User: The target is a STAS domain-containing protein from Pseudoalteromonas: MSECFKFPAELTIYEVQDVHTELIAFLAGKTEVALDLSLVEELDSAGIQLAIWLVNYCRNTGVQIGTLALSDLLTARLSLLNVALTDPTTSEP

The starting binder is a nanobody: EVQLVESGGGVVQPGRSLRLSCAASGFLLYWARMHWVRQAPGKGLEWIGNIQRKGKTNYNPSLKSLVTISRDDSTNTLYLQMNSLRAEDTAIYYCARARRRGGYDIIAYWGKGTLVTVSS

Here is the predicted structure of the unmutated complex.
């Protein structure tokens, strides 16, 4: 079972610095992780940028996201983000 | 959905200790800024203390030697330990979750409260 990072209910400008710091420590030395965002109920543009950073960081460092749990809020918001991140001209290997 | 449920209140004799619990659901206490507040009969709200995201605690100076706030992240439960209880500690005790706004904590969610009566 992969280690799991659990996110705060608010993922906004007031949280992203602390979450980023803890994510770097959590990801260090790992090859596969689980990410639990199922309790996230508030998201702003800073939180979205953190999510984009995280996906790129994992890609660039070789950390596989084995399990990803999303809240309903994030599912709706990340459908738009996923389109941007999975655009064939920018996201495909 | 955010819920906060206090428990552990009741009638207690002066000089005794009491531990209150606050069961949290819908969010992780690990990331939260949590407060304990009490209201004595006919009085305003009195801040007891808080616990910050990384576990740092701050207390009302008049209560600092008498109270301890802790949490158990594995059970998502906040605690208030009160020692050397006095009649003036009779109050409804609330746990509360704050949001940070402009450098201040603003209380966003309140528990239902638990009554502590200190009586001989």
């Amino acid at each position: 079972m992969s280690e799991c990072f659990k996110f705060p209910a608010e993922l906004t400008i007031y949280e992203v610095q602390d979450v980023h710091t803890e994510l770097i420590a959590f990801l260090a030395g790992k090859t596969e992780v689980a990410l639990d965002l199922s309790l996230v109920e508030e998201l702003d543009s800073a939180g979205i940028q953190l999510a984009i950073w995280l996906v790129n960081y994992c890609r660039n460092t070789g950390v596989q996201i084995g399990t990803l749990a999303l809240s309903d809020l994030l599912t709706a918001r990340l459908s738009l983000l996923n389109v941007a991140l999975t655009d064939p001209t920018t996201s495909e290997p | 959905e955010v819920q906060l449920v206090e428990s552990g209140g009741g009638v207690v004799q002066p000089g005794r200790s009491l531990r209150l619990s606050c069961a949290a659901s819908g969010f992780l206490l690990y990331w939260a800024r949590m407060h304990w507040v009490r209201q004595a009969p006919g009085k305003g709200l009195e801040w007891i203390g808080n616990i910050q995201r990384k576990g740092k605690t701050n207390y009302n100076p008049s209560l600092k030697s008498l109270v301890t706030i802790s949490r158990d992240d594995s059970t998502n439960t906040l605690y208030l330990q009160m020692n050397s209880l006095r009649a003036e500690d009779t109050a409804i005790y609330y746990c509360a979750r704050a949001r940070r706004r402009g450098g201040y904590d603003i209380i966003a969610y309140w528990g239902k409260g638990t009554l502590v009566t200190v009586s001989s």

Where do they meet?

Advisor: The site on the target spans strand residues F5, K6, F7 and D36, helix residues D18, V19 and E22, and loop residues P8, A9, E10, Y14, L39, E41 and E42. It combines a hydrophobic patch with many acidic side chains. Numbering is sequential along each chain, not an antibody scheme. All structures and outcomes here are computed, with no experimental confirmation.

User: Call the best design so far the parent sequence, and compare each variant with it. Is Y30N likely to gain or lose affinity?

Advisor: It is predicted to lose affinity. Binder Y30, in CDR1, lies against target E22 and hydrogen bonds to it. Asparagine can also donate a hydrogen bond, but probably lacks the reach and surface of the ring. The variant has no reliable pose to confirm that, and Y30 stays.

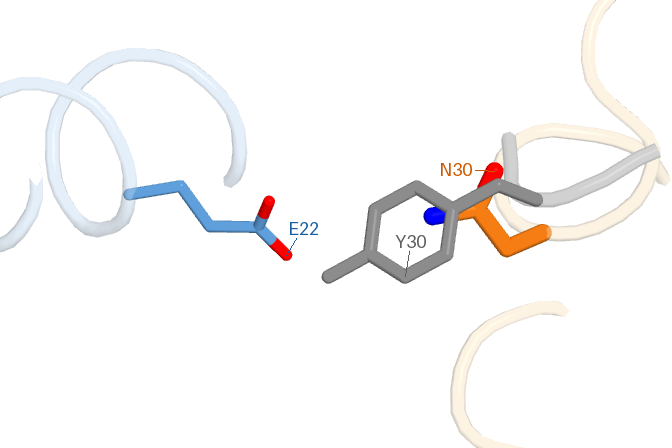
Y30N beside target E22, with the old side chain in gray, the new one in orange and target residues in blue. In every panel, a dashed line is a polar contact in that particular model; only those that persist from model to model count as bonds in the text.

User: Is R99F with G102L a neutral change as far as binding goes?

Advisor: No, it is predicted to be detrimental. In the binder's CDR3, R99 forms salt bridges with target E10 and E42, while G102 grazes target Y14. The swaps remove a charge and add bulk to a flexible position. The variant cannot be placed with confidence, and neither swap can be blamed alone. Both are dropped.

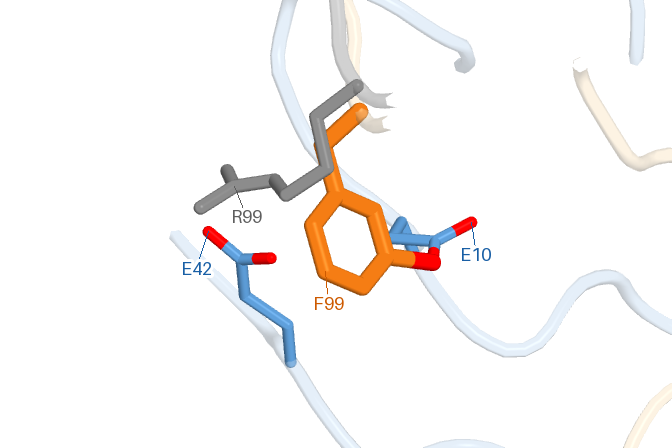
R99F with target E10 and E42.

User: Should I expect W31Y with R97K to leave binding intact, or change it?

Advisor: Expect a change for the worse. Binder W31, in CDR1, nestles against target F5, F7, P8, V19 and E22 and hydrogen bonds to the K6 backbone. Binder R97, in CDR3, pairs with target E10. Both swaps look conservative, yet together they leave the pose uncertain. Tyrosine may cover the patch less well, but the pair does not isolate that. Neither is kept.

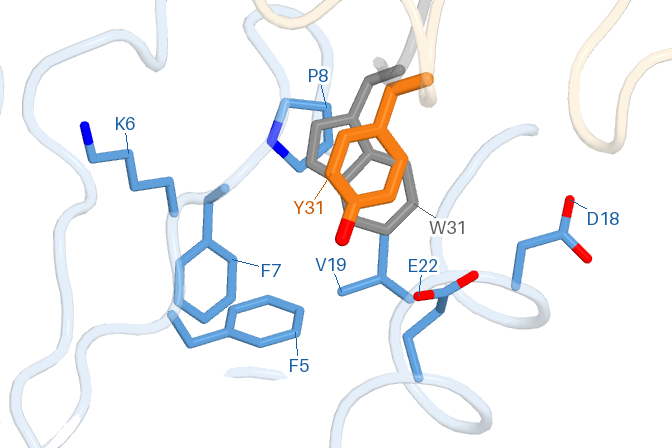
W31Y among target F5, K6, F7, P8, D18, V19 and E22.

User: Assess whether R99Y is likely to gain or lose affinity.

Advisor: A loss is predicted, so R99 stays. Tyrosine cannot reproduce the salt bridges to target E10 and E42, and no dependable pose emerges. The cause could be the missing charge or a rigid ring that fits poorly near these loops.

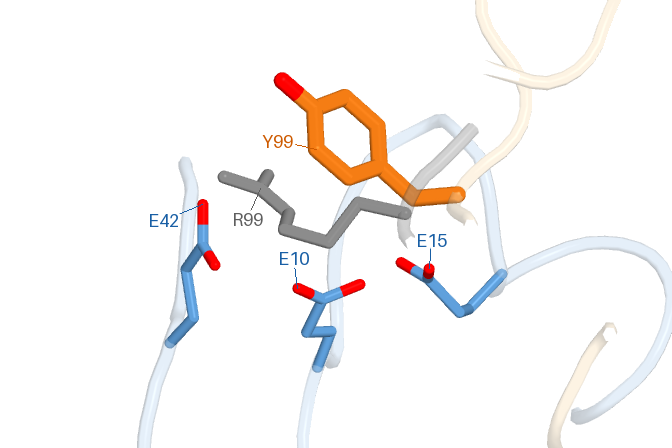
R99Y near target E10, E15 and E42.

User: Is G26S with F27E neutral for binding?

Advisor: Yes, it is modelled as neutral. These CDR1 positions only skim the target around A9 and L39, before and after. Elsewhere, binder R53 gains packing and a salt bridge with target E22, and binder R101 replaces R100 against target Y14. These shifts bring no clear benefit, so the parent sequence stands.

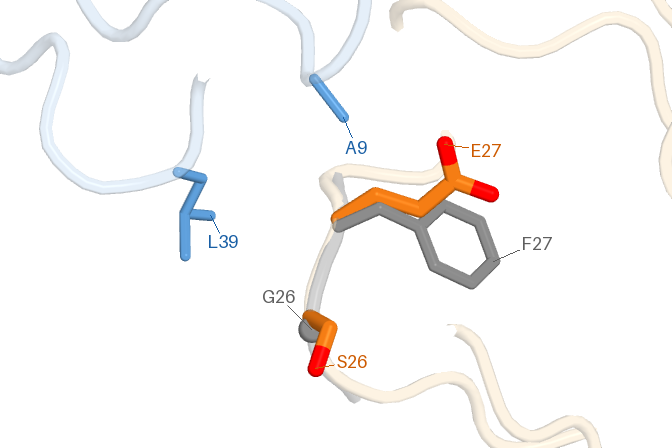
G26S and F27E beside target A9 and L39.

User: Would R99S leave binding intact, or change it?

Advisor: It is expected to leave it intact. Serine trades the salt bridges to target E10 and E42 for a hydrogen bond to E10. The charge therefore seems dispensable, which suggests that tyrosine's problem here is its shape or bulk. With no gain, the swap is not carried forward.

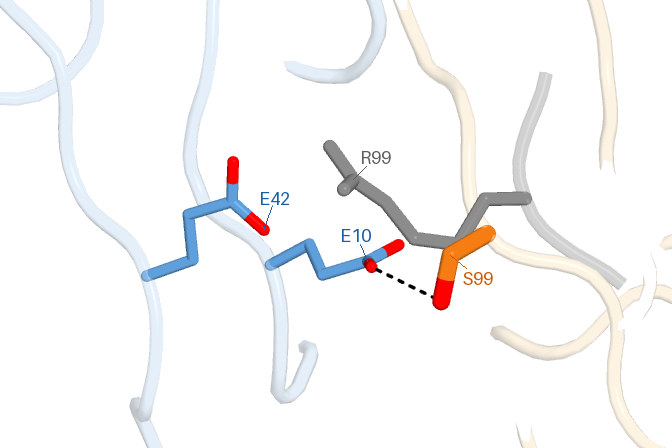
R99S with target E10 and E42.

User: Is R53Y likely to gain or lose affinity?

Advisor: It is predicted to gain a great deal. Binder R53, in CDR2, forms a salt bridge with target D18, rests on E15 and hydrogen bonds to the Y14 backbone. Tyrosine instead lies against D18 and E22 and hydrogen bonds to E22. These acids sit about a helical turn apart, and a ring with a hydroxyl plausibly spans them better than a flexible charged chain. R53Y enters the parent sequence.

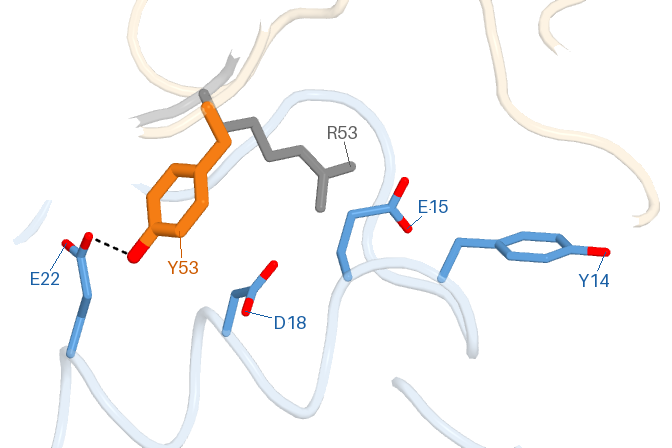
R53Y with target Y14, E15, D18 and E22.

User: Is R99K a neutral change?

Advisor: Yes, neutral in the prediction. In the current parent sequence, binder R99 forms a salt bridge with target E42 alone. Lysine preserves it and also leans on target E10, so it appears to do much the same job. R99 is retained.

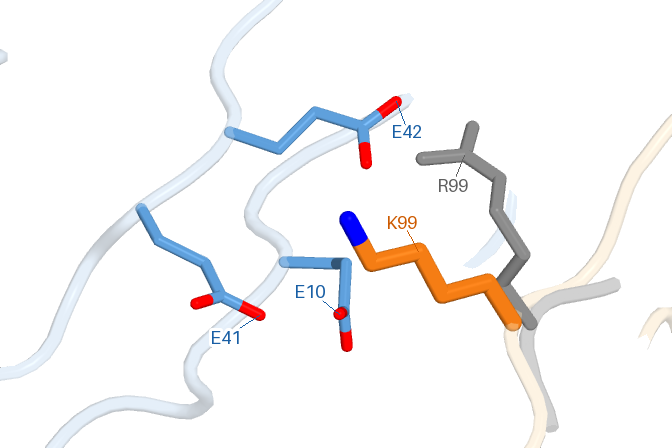
R99K near target E10, E41 and E42.

User: Should I expect L28Y to leave binding intact, or change it?

Advisor: Expect a change for the better. Binder L28, in CDR1, now rests only on target K6. Tyrosine keeps that contact, extends to D36 and L39, and hydrogen bonds to D36. The likely advantage is a longer side chain whose hydroxyl can engage a carboxylate, as leucine cannot. L28Y joins R53Y in the parent sequence.

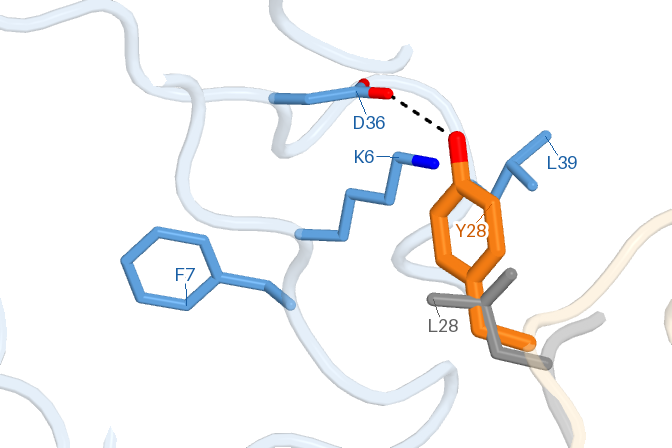
L28Y with target K6, F7, D36 and L39.

User: Assess whether Y30I with W31Y is likely to gain or lose affinity.

Advisor: A large loss is predicted. Isoleucine cannot make binder Y30's hydrogen bond to target E22, and tyrosine offers less surface than W31 to the patch around target F5, P8 and V19. The variant's placement is unreliable, and each swap's share of the loss is unknown. Both are discarded.

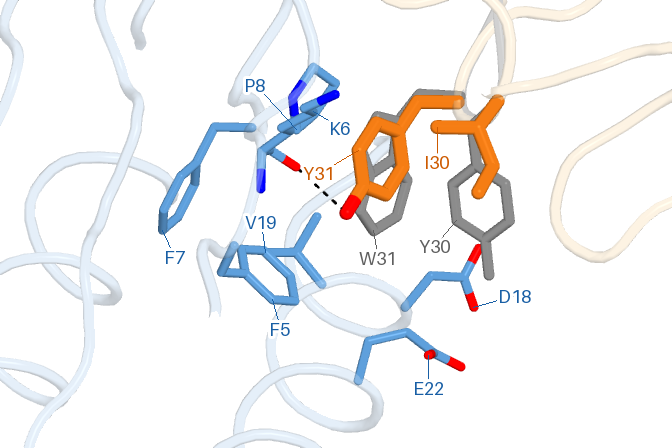
Y30I and W31Y with target F5, K6, F7, P8, D18, V19 and E22.

User: With Y28 in place, is R99K neutral?

Advisor: Yes, predicted binding is about the same. Arginine and lysine both lie against target E10 and form a salt bridge with E42, so arginine's broader charged tip seems to add nothing special. The parent sequence is unchanged.

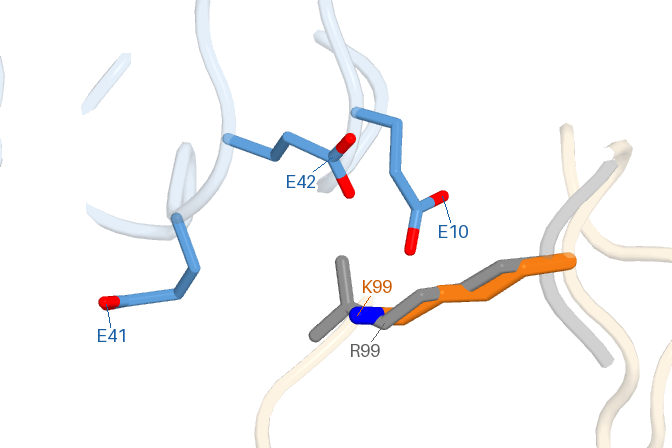
R99K beside target E10, E41 and E42.

User: Would Y53K leave binding intact, or change it?

Advisor: It is predicted to change it, much for the worse. Lysine contacts target D18 and forms a salt bridge with it, but gives up tyrosine's packing and hydrogen bond at E22. Binder W31 also loses contact with target D18, and binder Y109 loses a hydrogen bond to target E41. As with arginine, an opposite charge seems a poor substitute for the ring on this acidic helix. Y53 stays.

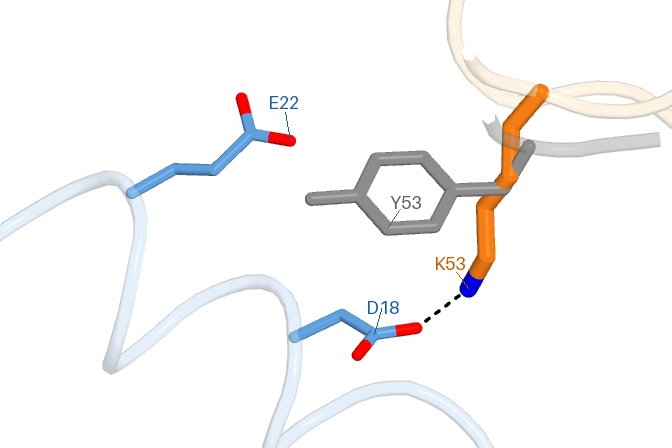
Y53K with target D18 and E22.

User: Is K56I with R97K likely to gain or lose affinity?

Advisor: It is predicted to gain affinity. Binder position 56, in CDR2, has no consistent target contact as either residue. At binder position 97, lysine keeps the salt bridge to target E10 and loses the one to E41. These contacts do not explain the gain, and neither swap can take the credit alone. Both enter the parent sequence.

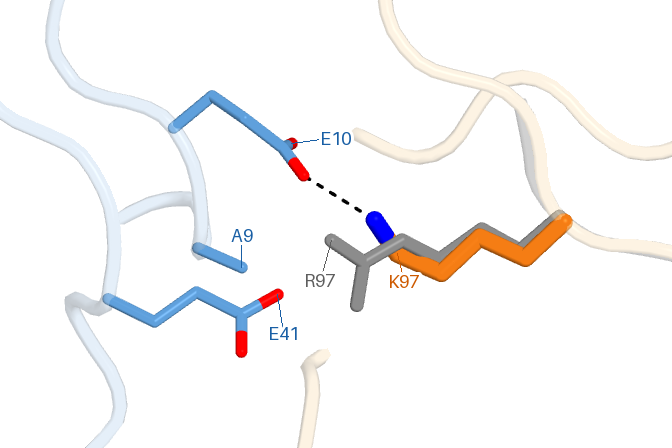
R97K near target A9, E10 and E41.

User: Is F27Y neutral as far as binding goes?

Advisor: Yes, it is computed to be neutral. Either ring at this CDR1 position only brushes target A9 and L39, and the added hydroxyl finds no hydrogen bond on the target. F27 remains.

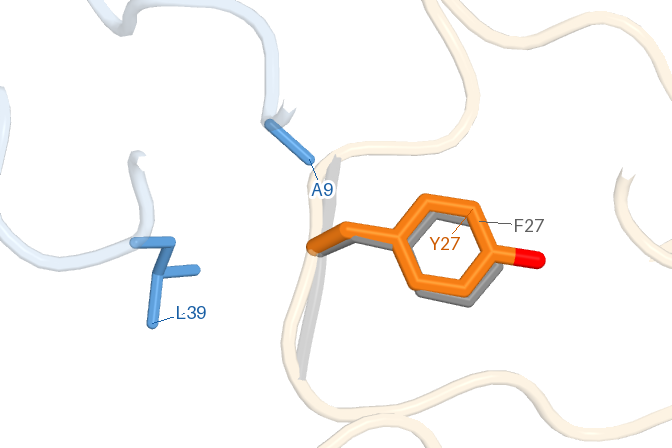
F27Y beside target A9 and L39.

User: Should I expect W31N to leave binding intact, or change it?

Advisor: Expect a large change for the worse. Binder W31 covers target F5, P8, D18, V19 and E22 while hydrogen bonding to the K6 backbone. With asparagine, no trustworthy pose is found. A small polar side chain probably cannot replace tryptophan's broad surface, and W31 is kept.

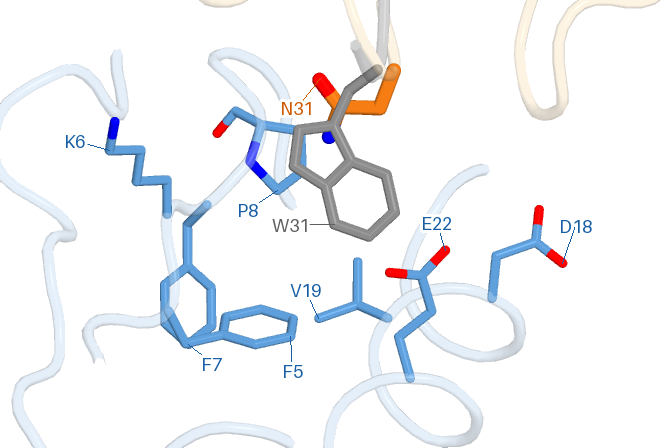
W31N, laid onto the parent sequence's pose, with target F5, K6, F7, P8, D18, V19 and E22.

User: Assess whether Y28L with Y53R is likely to gain or lose affinity.

Advisor: It is predicted to lose heavily. Binder L28 still touches target K6 and L39 but no longer engages D36. Binder R53 forms a salt bridge with target D18 but lets go of E22. This reversal agrees with the separate gains from the two tyrosines, and both stay.

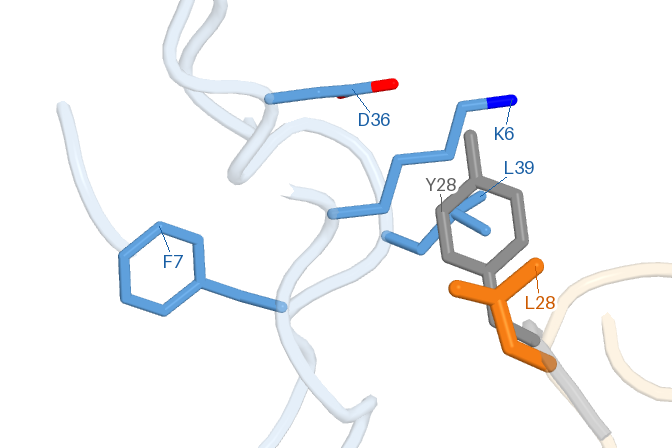
Y28L with target K6, F7, D36 and L39.

User: Is R101N a neutral change?

Advisor: Yes, it is predicted to be neutral. Binder R101, in CDR3, forms a salt bridge with target E42, whereas asparagine makes only glancing contact with target Y14. The bridge may be worth little, as is common when water competes for the charges. The swap is not adopted.

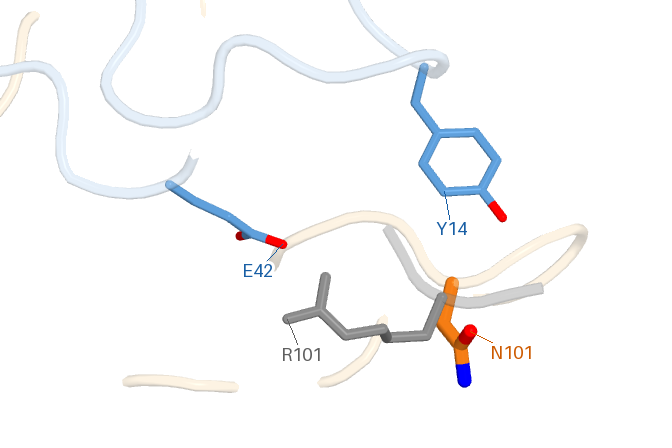
R101N with target Y14 and E42.

User: Which design comes out best overall?

Advisor: The one carrying L28Y, R53Y, K56I and R97K. It is predicted to bind far better than the start, with a confidently modelled interface. Its sequence is: EVQLVESGGGVVQPGRSLRLSCAASGFYLYWARMHWVRQAPGKGLEWIGNIQYKGITNYNPSLKSLVTISRDDSTNTLYLQMNSLRAEDTAIYYCAKARRRGGYDIIAYWGKGTLVTVSS

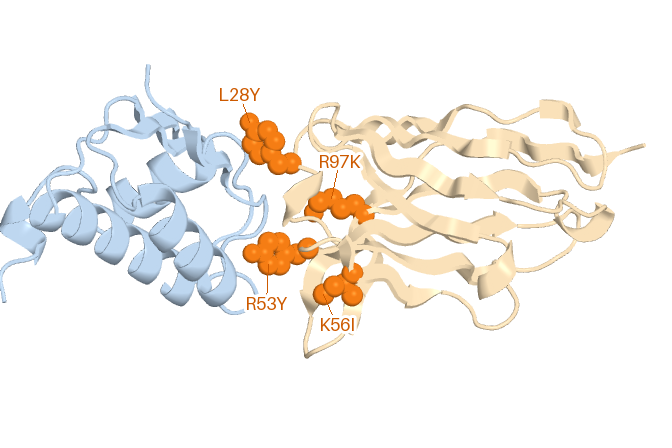
The whole final complex, with the target in pale blue, the binder in pale orange and side chains that differ from the start as orange spheres.

User: What does this target want from a binder?

Advisor: The predictions favor aromatic side chains in CDR1 and CDR2 that both pack and hydrogen bond. Binder W31 covers the patch around target F5, P8 and V19 and bonds to the K6 backbone. Binder Y30 and Y53 engage target E22 on the helix, and binder Y28 reaches target D36 on a strand.

CDR3 meets target E10 and E42 with basic residues, but the predictions are more permissive there. Lysine at binder position 97 is favored together with I56, position 99 accepts arginine, lysine or serine, and position 101 accepts asparagine. In CDR1, the swaps at peripheral positions 26 and 27 make little difference.

The predictions argue against shrinking binder Y30 or W31, returning to leucine at 28, or placing an aromatic ring at 99. They also disfavor arginine or lysine at 53, where tyrosine does far better even though the facing helix is acidic.